# Reading a minibinder's interface with a RelE/ParE family toxin

The target is a type II toxin-antitoxin system RelE/ParE family toxin from Cytophagales, or possibly one domain of it: MNYSVKWLPEAEITYAMVIGYLEENWTAKEINSFLNRTDEVISFISRNPKQYLYSKKKEVYRAVVTKQISLYYRIKLKEIELLVFWDSRQNPAKLKV

The starting binder has 86 residues: HREIAKKEFEKKIKAFMKILRKAQRELLSAEKMEEEMEKEVEEFVKKLEKMGIPEELIDEFAHVLYALIFAFGIHRQFELDELENQ

A model of the two together, with the target as the first chain:
Amino acid sequence: MNYSVKWLPEAEITYAMVIGYLEENWTAKEINSFLNRTDEVISFISRNPKQYLYSKKKEVYRAVVTKQISLYYRIKLKEIELLVFWDSRQNPAKLKV
Amino acid sequence: HREIAKKEFEKKIKAFMKILRKAQRELLSAEKMEEEMEKEVEEFVKKLEKMGIPEELIDEFAHVLYALIFAFGIHRQFELDELENQ
Repeated sequence: MNYSVKWLPEAEITYAMVIGYLEENWTAKEINSFLNRTDEVISFISRNPKQYLYSKKKEVYRAVVTKQISLYYRIKLKEIELLVFWDSRQNPAKLKV
Repeated sequence: HREIAKKEFEKKIKAFMKILRKAQRELLSAEKMEEEMEKEVEEFVKKLEKMGIPEELIDEFAHVLYALIFAFGIHRQFELDELENQ
């Protein structure tokens, strides 16, 4: 069963910030690899959304996109809501706009 | 005006990182950490208003800062959940 996927505004903002960081620091090949990996992970989530780490208190799941980047999402009915892309390095200059 | 606003915005991103590190050291809840970050956004807005920065530009940066608070809060909660499960 495939869930539909919805991007919340916060996910769009944080994804754009990650992309902006990559454009400043990575080659086009590396950026394309990240974009493809992200699409792949979202596809995995849409097919089997409960397989990833879960926070009961927040009712949010965490999927690893790359070694440094996580994607947080939640399940609402038959819909996956993408919430946040997070850079685990916690470098504000590298993650920001 | 934009360059000034961006410089102040970058200072707030650094403040958010300091607040996260403090929350990790002191074992603060995600909610408490978010409250501290919200105060930083309020200060940012007030400071830029005093400097005569157009409201639309202030709102643009503030919107991003609030989205980041949301992101930090989710991340912090997962950190706390991992500690609880150890």

The site spans a target helix carrying Glu10, Ile13 and Met17, strands carrying Tyr72, Val84 and Trp86, and the tail from Pro92 to Val97. The binder lays its third helix across the helix and strands, while its first helix meets the tail. All structures and changes in binding described here are computational predictions, not laboratory observations.

Each mutant is compared with the baseline, the best design up to that point.

## The target's helix and strands

Q: Binder Ala67, in the third helix, rests against target Glu10 and Ile13. What happens on changing Ala67 to Met?

A: The mutation is expected to hurt. The mutant cannot be placed on the target with confidence, so its contacts are unknown. There may be too little room for a long side chain here.

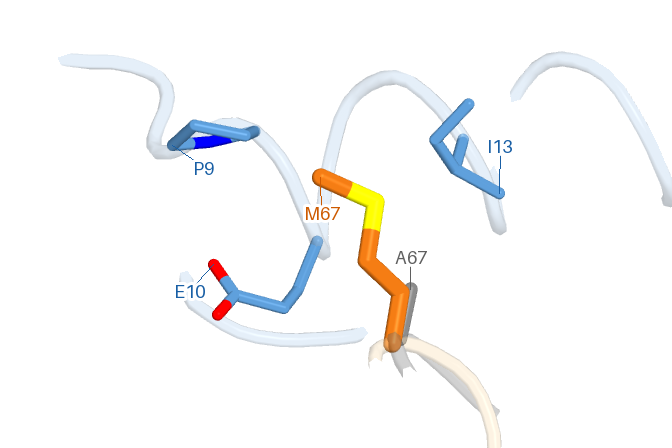
Ala67 to Met, with the old side chain in gray, the new one in orange, and target Pro9, Glu10 and Ile13 in blue. These views use one predicted model apiece and draw its polar contacts as dashes; some don't hold up in repeat predictions, and the text doesn't count them.

Q: Binder Phe78 touches target Leu53, Tyr54, Ser55, Val60, Tyr61, Arg62 and Tyr72. How does Phe78 to Thr fare?

A: It is expected to hurt badly, and no reliable binding arrangement emerges. A small, polar threonine probably cannot fill the space that the aromatic ring occupies against these strands.

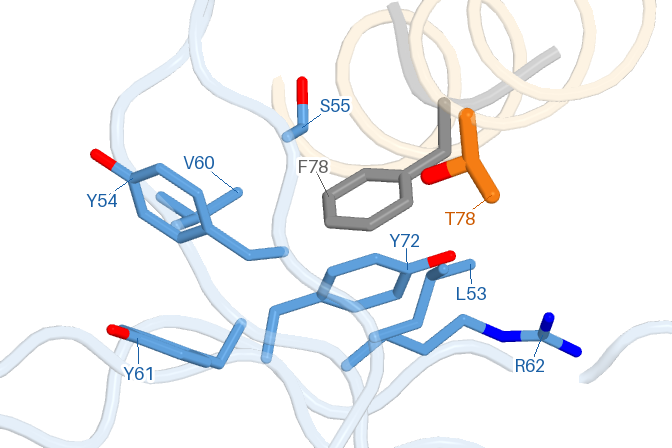
Phe78 to Thr, with target Leu53, Tyr54, Ser55, Val60, Tyr61, Arg62 and Tyr72.

Q: Binder Glu34, in the second helix, forms a salt bridge with target Lys58. What about Glu34 to Ser together with Ala67 to Leu, opposite target Glu10 and Ile13?

A: The pair is expected to hurt greatly, again leaving the binder's placement uncertain. Leucine may crowd the target helix, as suspected for methionine, but serine also gives up a charge pair, and the two effects cannot be separated.

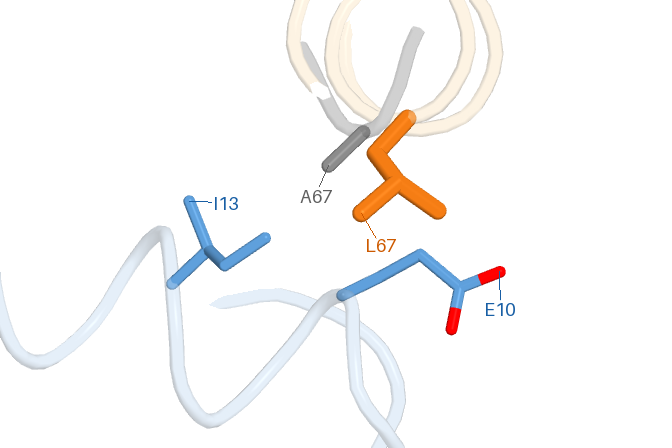
Ala67 to Leu beside target Glu10 and Ile13.

## The first helix and the target's tail

Q: In the binder's first helix, Ile13 contacts target Pro92, and Leu20 contacts target Trp86 and Gln90. What comes of Ile13 to Ala plus Leu20 to Tyr?

A: Together they are expected to help, and both enter the baseline. Ala13 touches target Pro92 and Ala93, while Tyr20 has no consistent partner at this stage. Binder Leu68 reaches target Pro92 and binder His75 gains a hydrogen bond to target Tyr72, though binder Met17 loses target Gln90. The smaller alanine may let the tail settle closer, but neither mutation is tested alone.

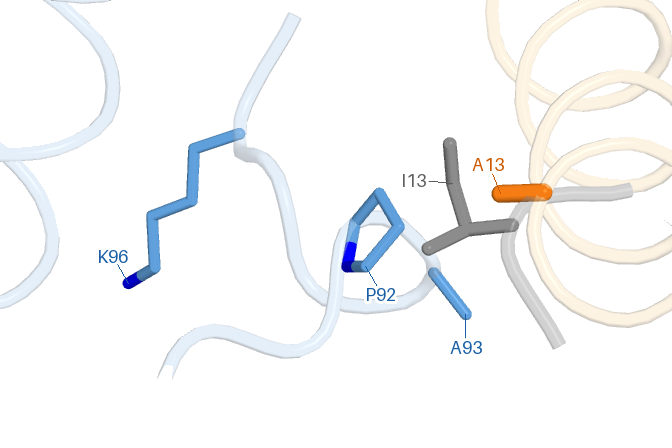
Ile13 to Ala, with target Pro92, Ala93 and Lys96.

Q: Binder Phe9 now lies against target Leu95 and Val97. What does Phe9 to Met do?

A: This swap is expected to hurt. Methionine keeps Leu95 but loses Val97, and binder Met17 parts from target Pro92. The broad ring seems better at spanning both hydrophobic tail residues.

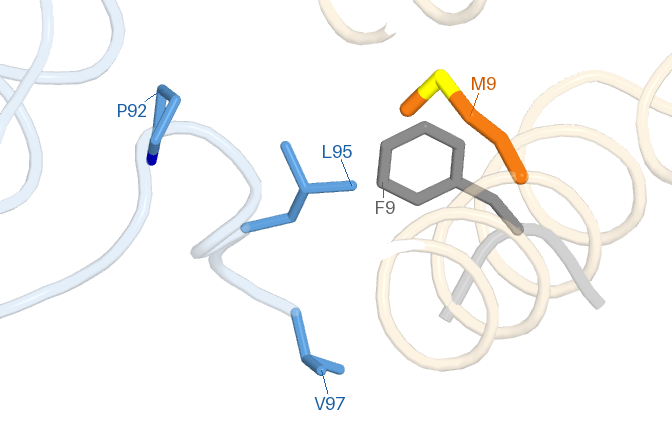
Phe9 to Met near target Pro92, Leu95 and Val97.

Q: Binder Lys6 only grazes target Leu95. How does Lys6 to Gln compare?

A: Glutamine is expected to help, and it joins the baseline. It hydrogen-bonds to the backbone of target Leu95 and Val97 and leans on Lys96, while binder Val64 gains contact with target Val97. An amide can both donate and accept hydrogen bonds, which likely suits an exposed stretch of backbone.

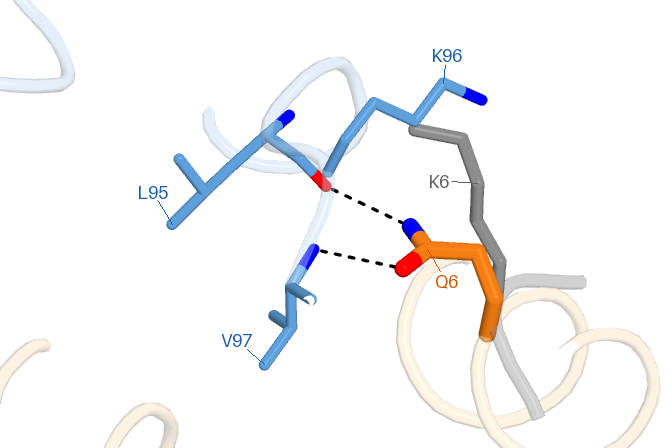
Lys6 to Gln alongside target Leu95, Lys96 and Val97.

## The middle of the third helix

Q: Binder Gly73 makes only faint contact with target Lys58. What is the effect of Gly73 to Ser?

A: Predicted binding is about the same, so the baseline keeps glycine. Serine does hydrogen-bond to Lys58, but a bond to a flexible lysine may offer little more than the water it replaces.

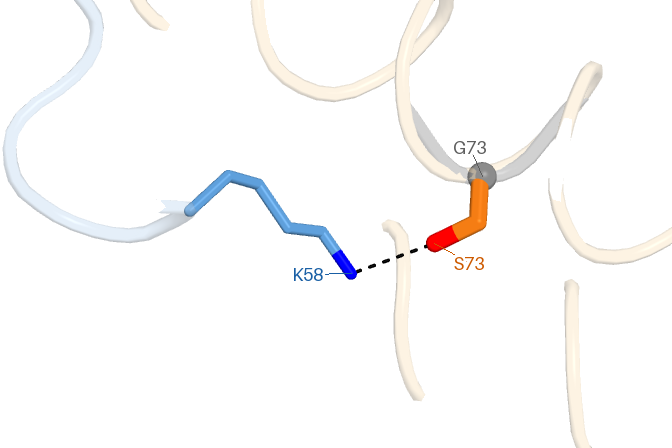
Gly73 to Ser next to target Lys58.

Q: Binder Ala71 sits on target Val84 and Trp86. What follows from Ala71 to Tyr?

A: It is expected to hurt severely. Tyrosine touches target Thr14, Val84, Phe85 and Trp86 and hydrogen-bonds to the backbone of Asp87. These added contacts do not explain the loss; perhaps the ring is wedged into a space sized for a methyl group.

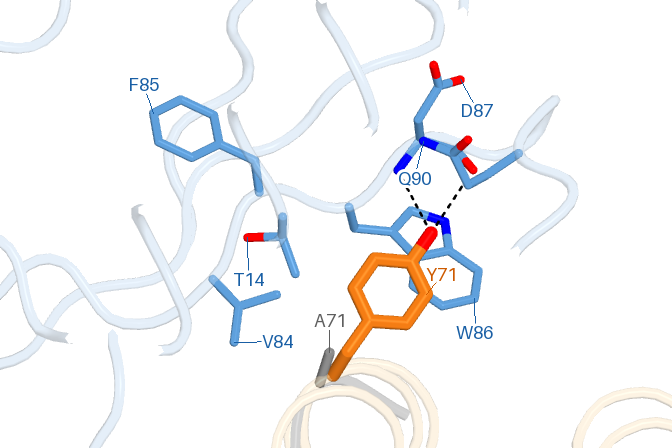
Ala71 to Tyr among target Thr14, Val84, Phe85, Trp86, Asp87 and Gln90.

Q: Binder His63 brushes target Pro9 and Ile13. What if His63 to Val accompanies Ala71 to Trp, over target Val84 and Trp86?

A: This mutant is also expected to hurt a great deal. Val63 holds no lasting contact. Trp71 reaches target Thr14, Met17, Val84, Trp86, Gln90 and Pro92 and hydrogen-bonds to the Phe85 backbone, while binder Met17 picks up target Asn91. Crowding at position 71 would fit both aromatic substitutions, although Val63 may contribute.

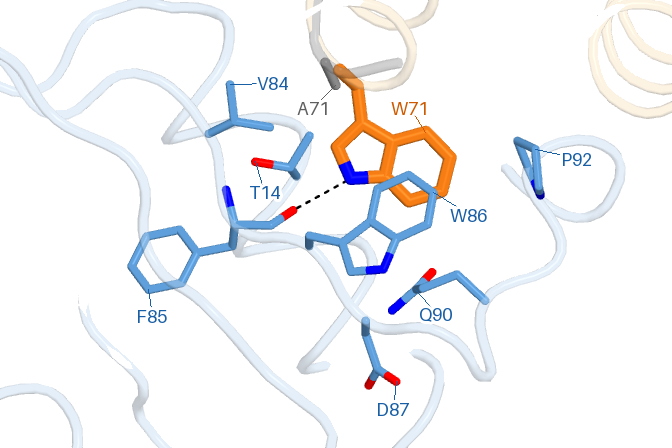
Ala71 to Trp among target Thr14, Val84, Phe85, Trp86, Gln90 and Pro92.

## Around the tail and across the strands

Q: Binder Glu10, in the first helix, makes a salt bridge with target Lys96. What does reversing the charge, Glu10 to Lys, bring?

A: Little change is expected, and glutamate stays. The lysine rests on target Ala93 instead. Either the bridge is worth little or the new contact makes up for it.

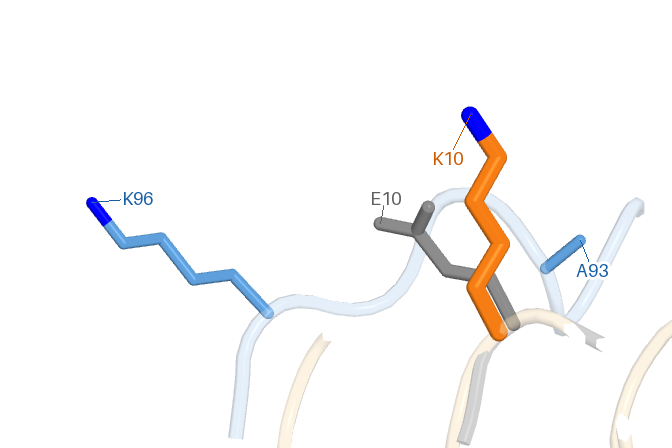
Binder Glu10 to Lys, with target Ala93 and Lys96.

Q: Binder Phe70, in the third helix, covers target Glu10, Leu83 and Val84. How about Phe70 to Tyr?

A: The prediction is essentially neutral, and the baseline stands. Tyrosine keeps the same partners, and a salt bridge appears between binder Glu31 and target Lys57. Neither that bridge nor the added hydroxyl appears to bring a net gain.

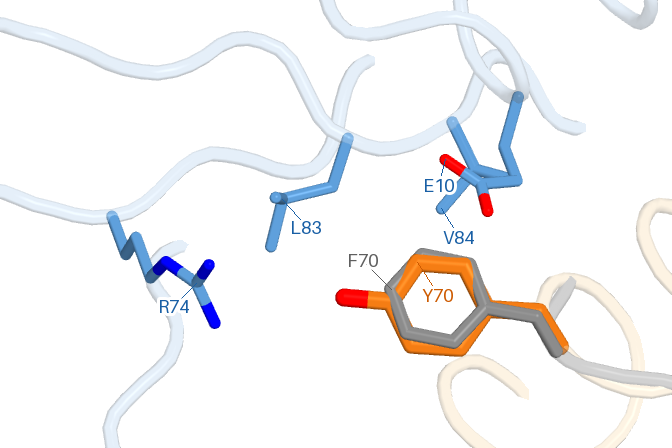
Phe70 to Tyr, with target Glu10, Arg74, Leu83 and Val84.

Q: Binder Lys14 lies on target Ala93, and binder Glu34 pairs with target Lys58. Where do Lys14 to Arg and Glu34 to Phe lead?

A: The combination is expected to hurt. Arg14 hardly reaches Ala93, and Phe34 gives up the bridge without finding a stable partner. Binder Ile74 trades target Leu83 for Val60 and Val84, while target Lys57 leaves binder Gln77 and pairs with binder Glu84. The missing Lys58 bridge is one plausible cause among these shifts.

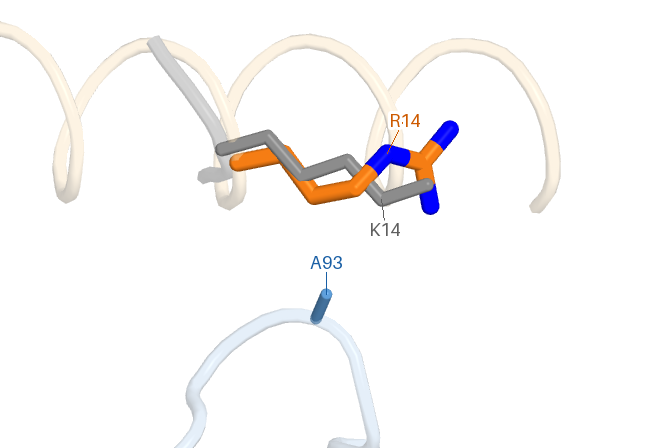
Lys14 to Arg beside target Ala93.

Q: Binder Phe61, in the third helix, meets target Val97. What happens with Phe61 to Trp?

A: The larger ring is expected to hurt. It still touches Val97, but binder Phe9 and Val64 lose that residue, and binder Gln6 loses its hydrogen bond to it. Tryptophan probably nudges the end of the tail out of place.

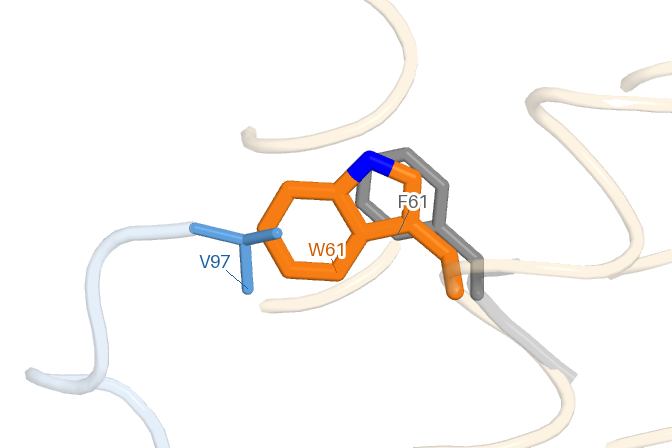
Phe61 to Trp beside target Val97.

## The face around target Val84 and Trp86

Q: Binder His75 both touches and hydrogen-bonds to target Tyr72 and Trp86, while binder His63 skims target Pro9 and Ile13. How do His63 to Met and His75 to Trp fare together?

A: They are expected to hurt substantially. Met63 settles against target Ile13. Trp75 still touches Trp86, but loses Tyr72 and both hydrogen bonds. Those losses are the likelier cause, though this pair alone cannot establish it.

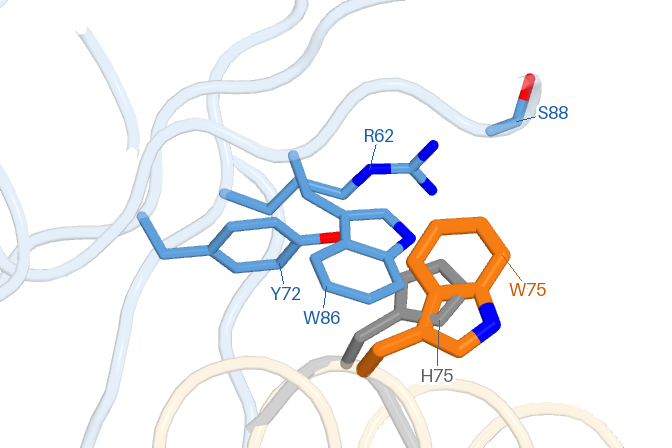
His75 to Trp, with target Arg62, Tyr72, Trp86 and Ser88.

Q: Binder Gln6 holds the backbone of target Leu95 and Val97 and touches Lys96; binder Leu68 contacts target Met17 and Pro92. What about Gln6 to Ser with Leu68 to Met?

A: These mutations are expected to hurt. Met68 keeps both partners, but Ser6 has no regular contact, and the bridge from binder Glu34 to target Lys58 disappears. Serine is presumably too short to reach the tail, though an effect of Met68 cannot be excluded.

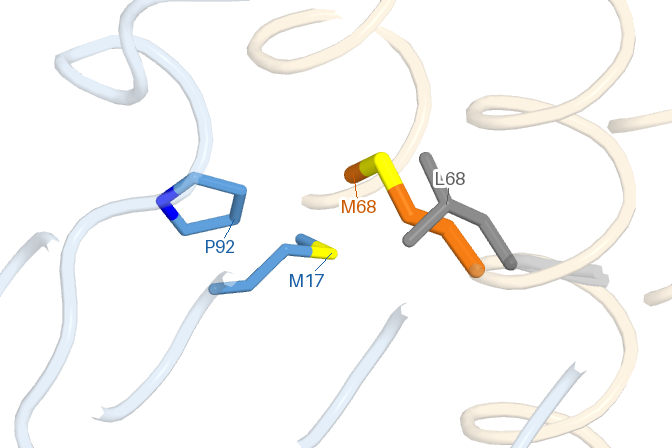
Leu68 to Met, with target Met17 and Pro92.

Q: Binder Glu10 pairs with target Lys96, and binder His75 bonds to target Tyr72 and Trp86. What results from Glu10 to Tyr plus His75 to Trp?

A: The pairing is expected to hurt sharply. Tyr10 contacts target Ala93, Leu95 and Val97, hydrogen-bonding to the backbone of the latter two. Meanwhile binder Arg2 loses its bond to target Val97, and binder Gln6 loses its bond to target Leu95 and its contact with Lys96. Trp75 lies against target Trp86 and Ser88 without histidine's hydrogen bonds. The tail seems merely to exchange partners, leaving the loss at position 75 uncompensated.

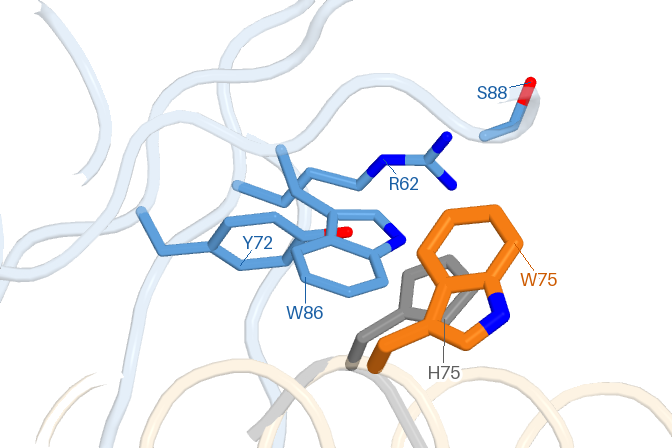
His75 to Trp in this double mutant, near target Arg62, Tyr72, Trp86 and Ser88.

Q: Binder Phe70 still rests on target Glu10, Leu83 and Val84. What does Phe70 to Met do?

A: Methionine is expected to help, and it becomes part of the baseline. It touches the same residues, so the contacts do not explain the gain. Since phenylalanine and tyrosine perform alike, a flexible chain may fit this surface better than a rigid ring.

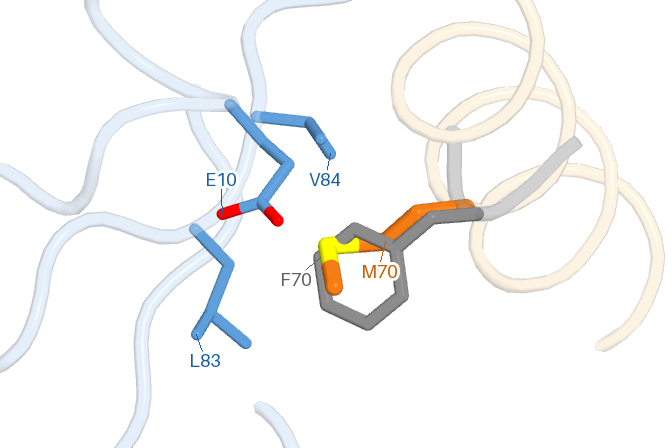
Phe70 to Met against target Glu10, Leu83 and Val84.

Q: Binder His75 retains its bonds to target Tyr72 and Trp86. What is the effect of His75 to Trp on its own?

A: Alone, it is expected to hurt heavily. Tryptophan touches target Trp86 and Ser88 but makes neither hydrogen bond, and binder Phe78 loses target Tyr61. All three mutants carrying Trp75 fare poorly, suggesting that this spot needs histidine's compact, polar ring.

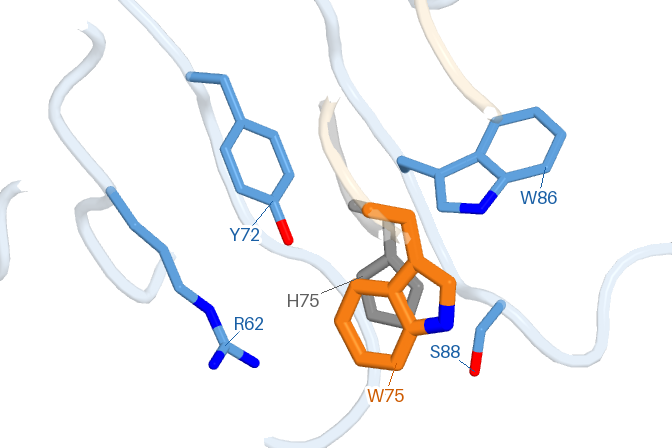
His75 to Trp as a single mutation, with target Arg62, Tyr72, Trp86 and Ser88.

## The whole interface

The best design carries Lys6 to Gln, Ile13 to Ala, Leu20 to Tyr and Phe70 to Met, and is predicted to bind far better than the start. In its confidently modelled interface, binder Tyr20 does contact target Trp86.

Its sequence is: HREIAQKEFEKKAKAFMKIYRKAQRELLSAEKMEEEMEKEVEEFVKKLEKMGIPEELIDEFAHVLYALIMAFGIHRQFELDELENQ

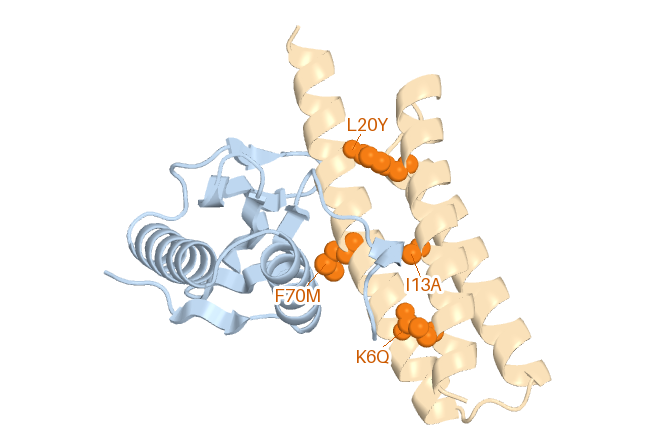
The final complex, with the target in pale blue, the binder in pale orange, and side chains that differ from the start as orange spheres.

The predictions favor a third helix anchored by aromatic Phe78 on the target's strands and by His75, hydrogen-bonded to target Tyr72 and Trp86. They prefer small alanines at binder positions 67 and 71, and flexible methionine over a ring at 70. Keeping binder Glu34 opposite target Lys58 looks prudent, although it is only ever changed alongside another residue.

Along the target's tail, they favor glutamine at binder position 6 to hold the backbone, phenylalanines at 9 and 61 around target Val97, and binder Ala13 and Tyr20 as a pair. Binder positions 10 and 73 tolerate lysine and serine, respectively.

The changes to avoid, by these predictions, are shrinking Phe78 and adding bulk at binder positions 61, 67, 71 or 75. On this surface, a side chain that touches more of the target can still be a poorer fit.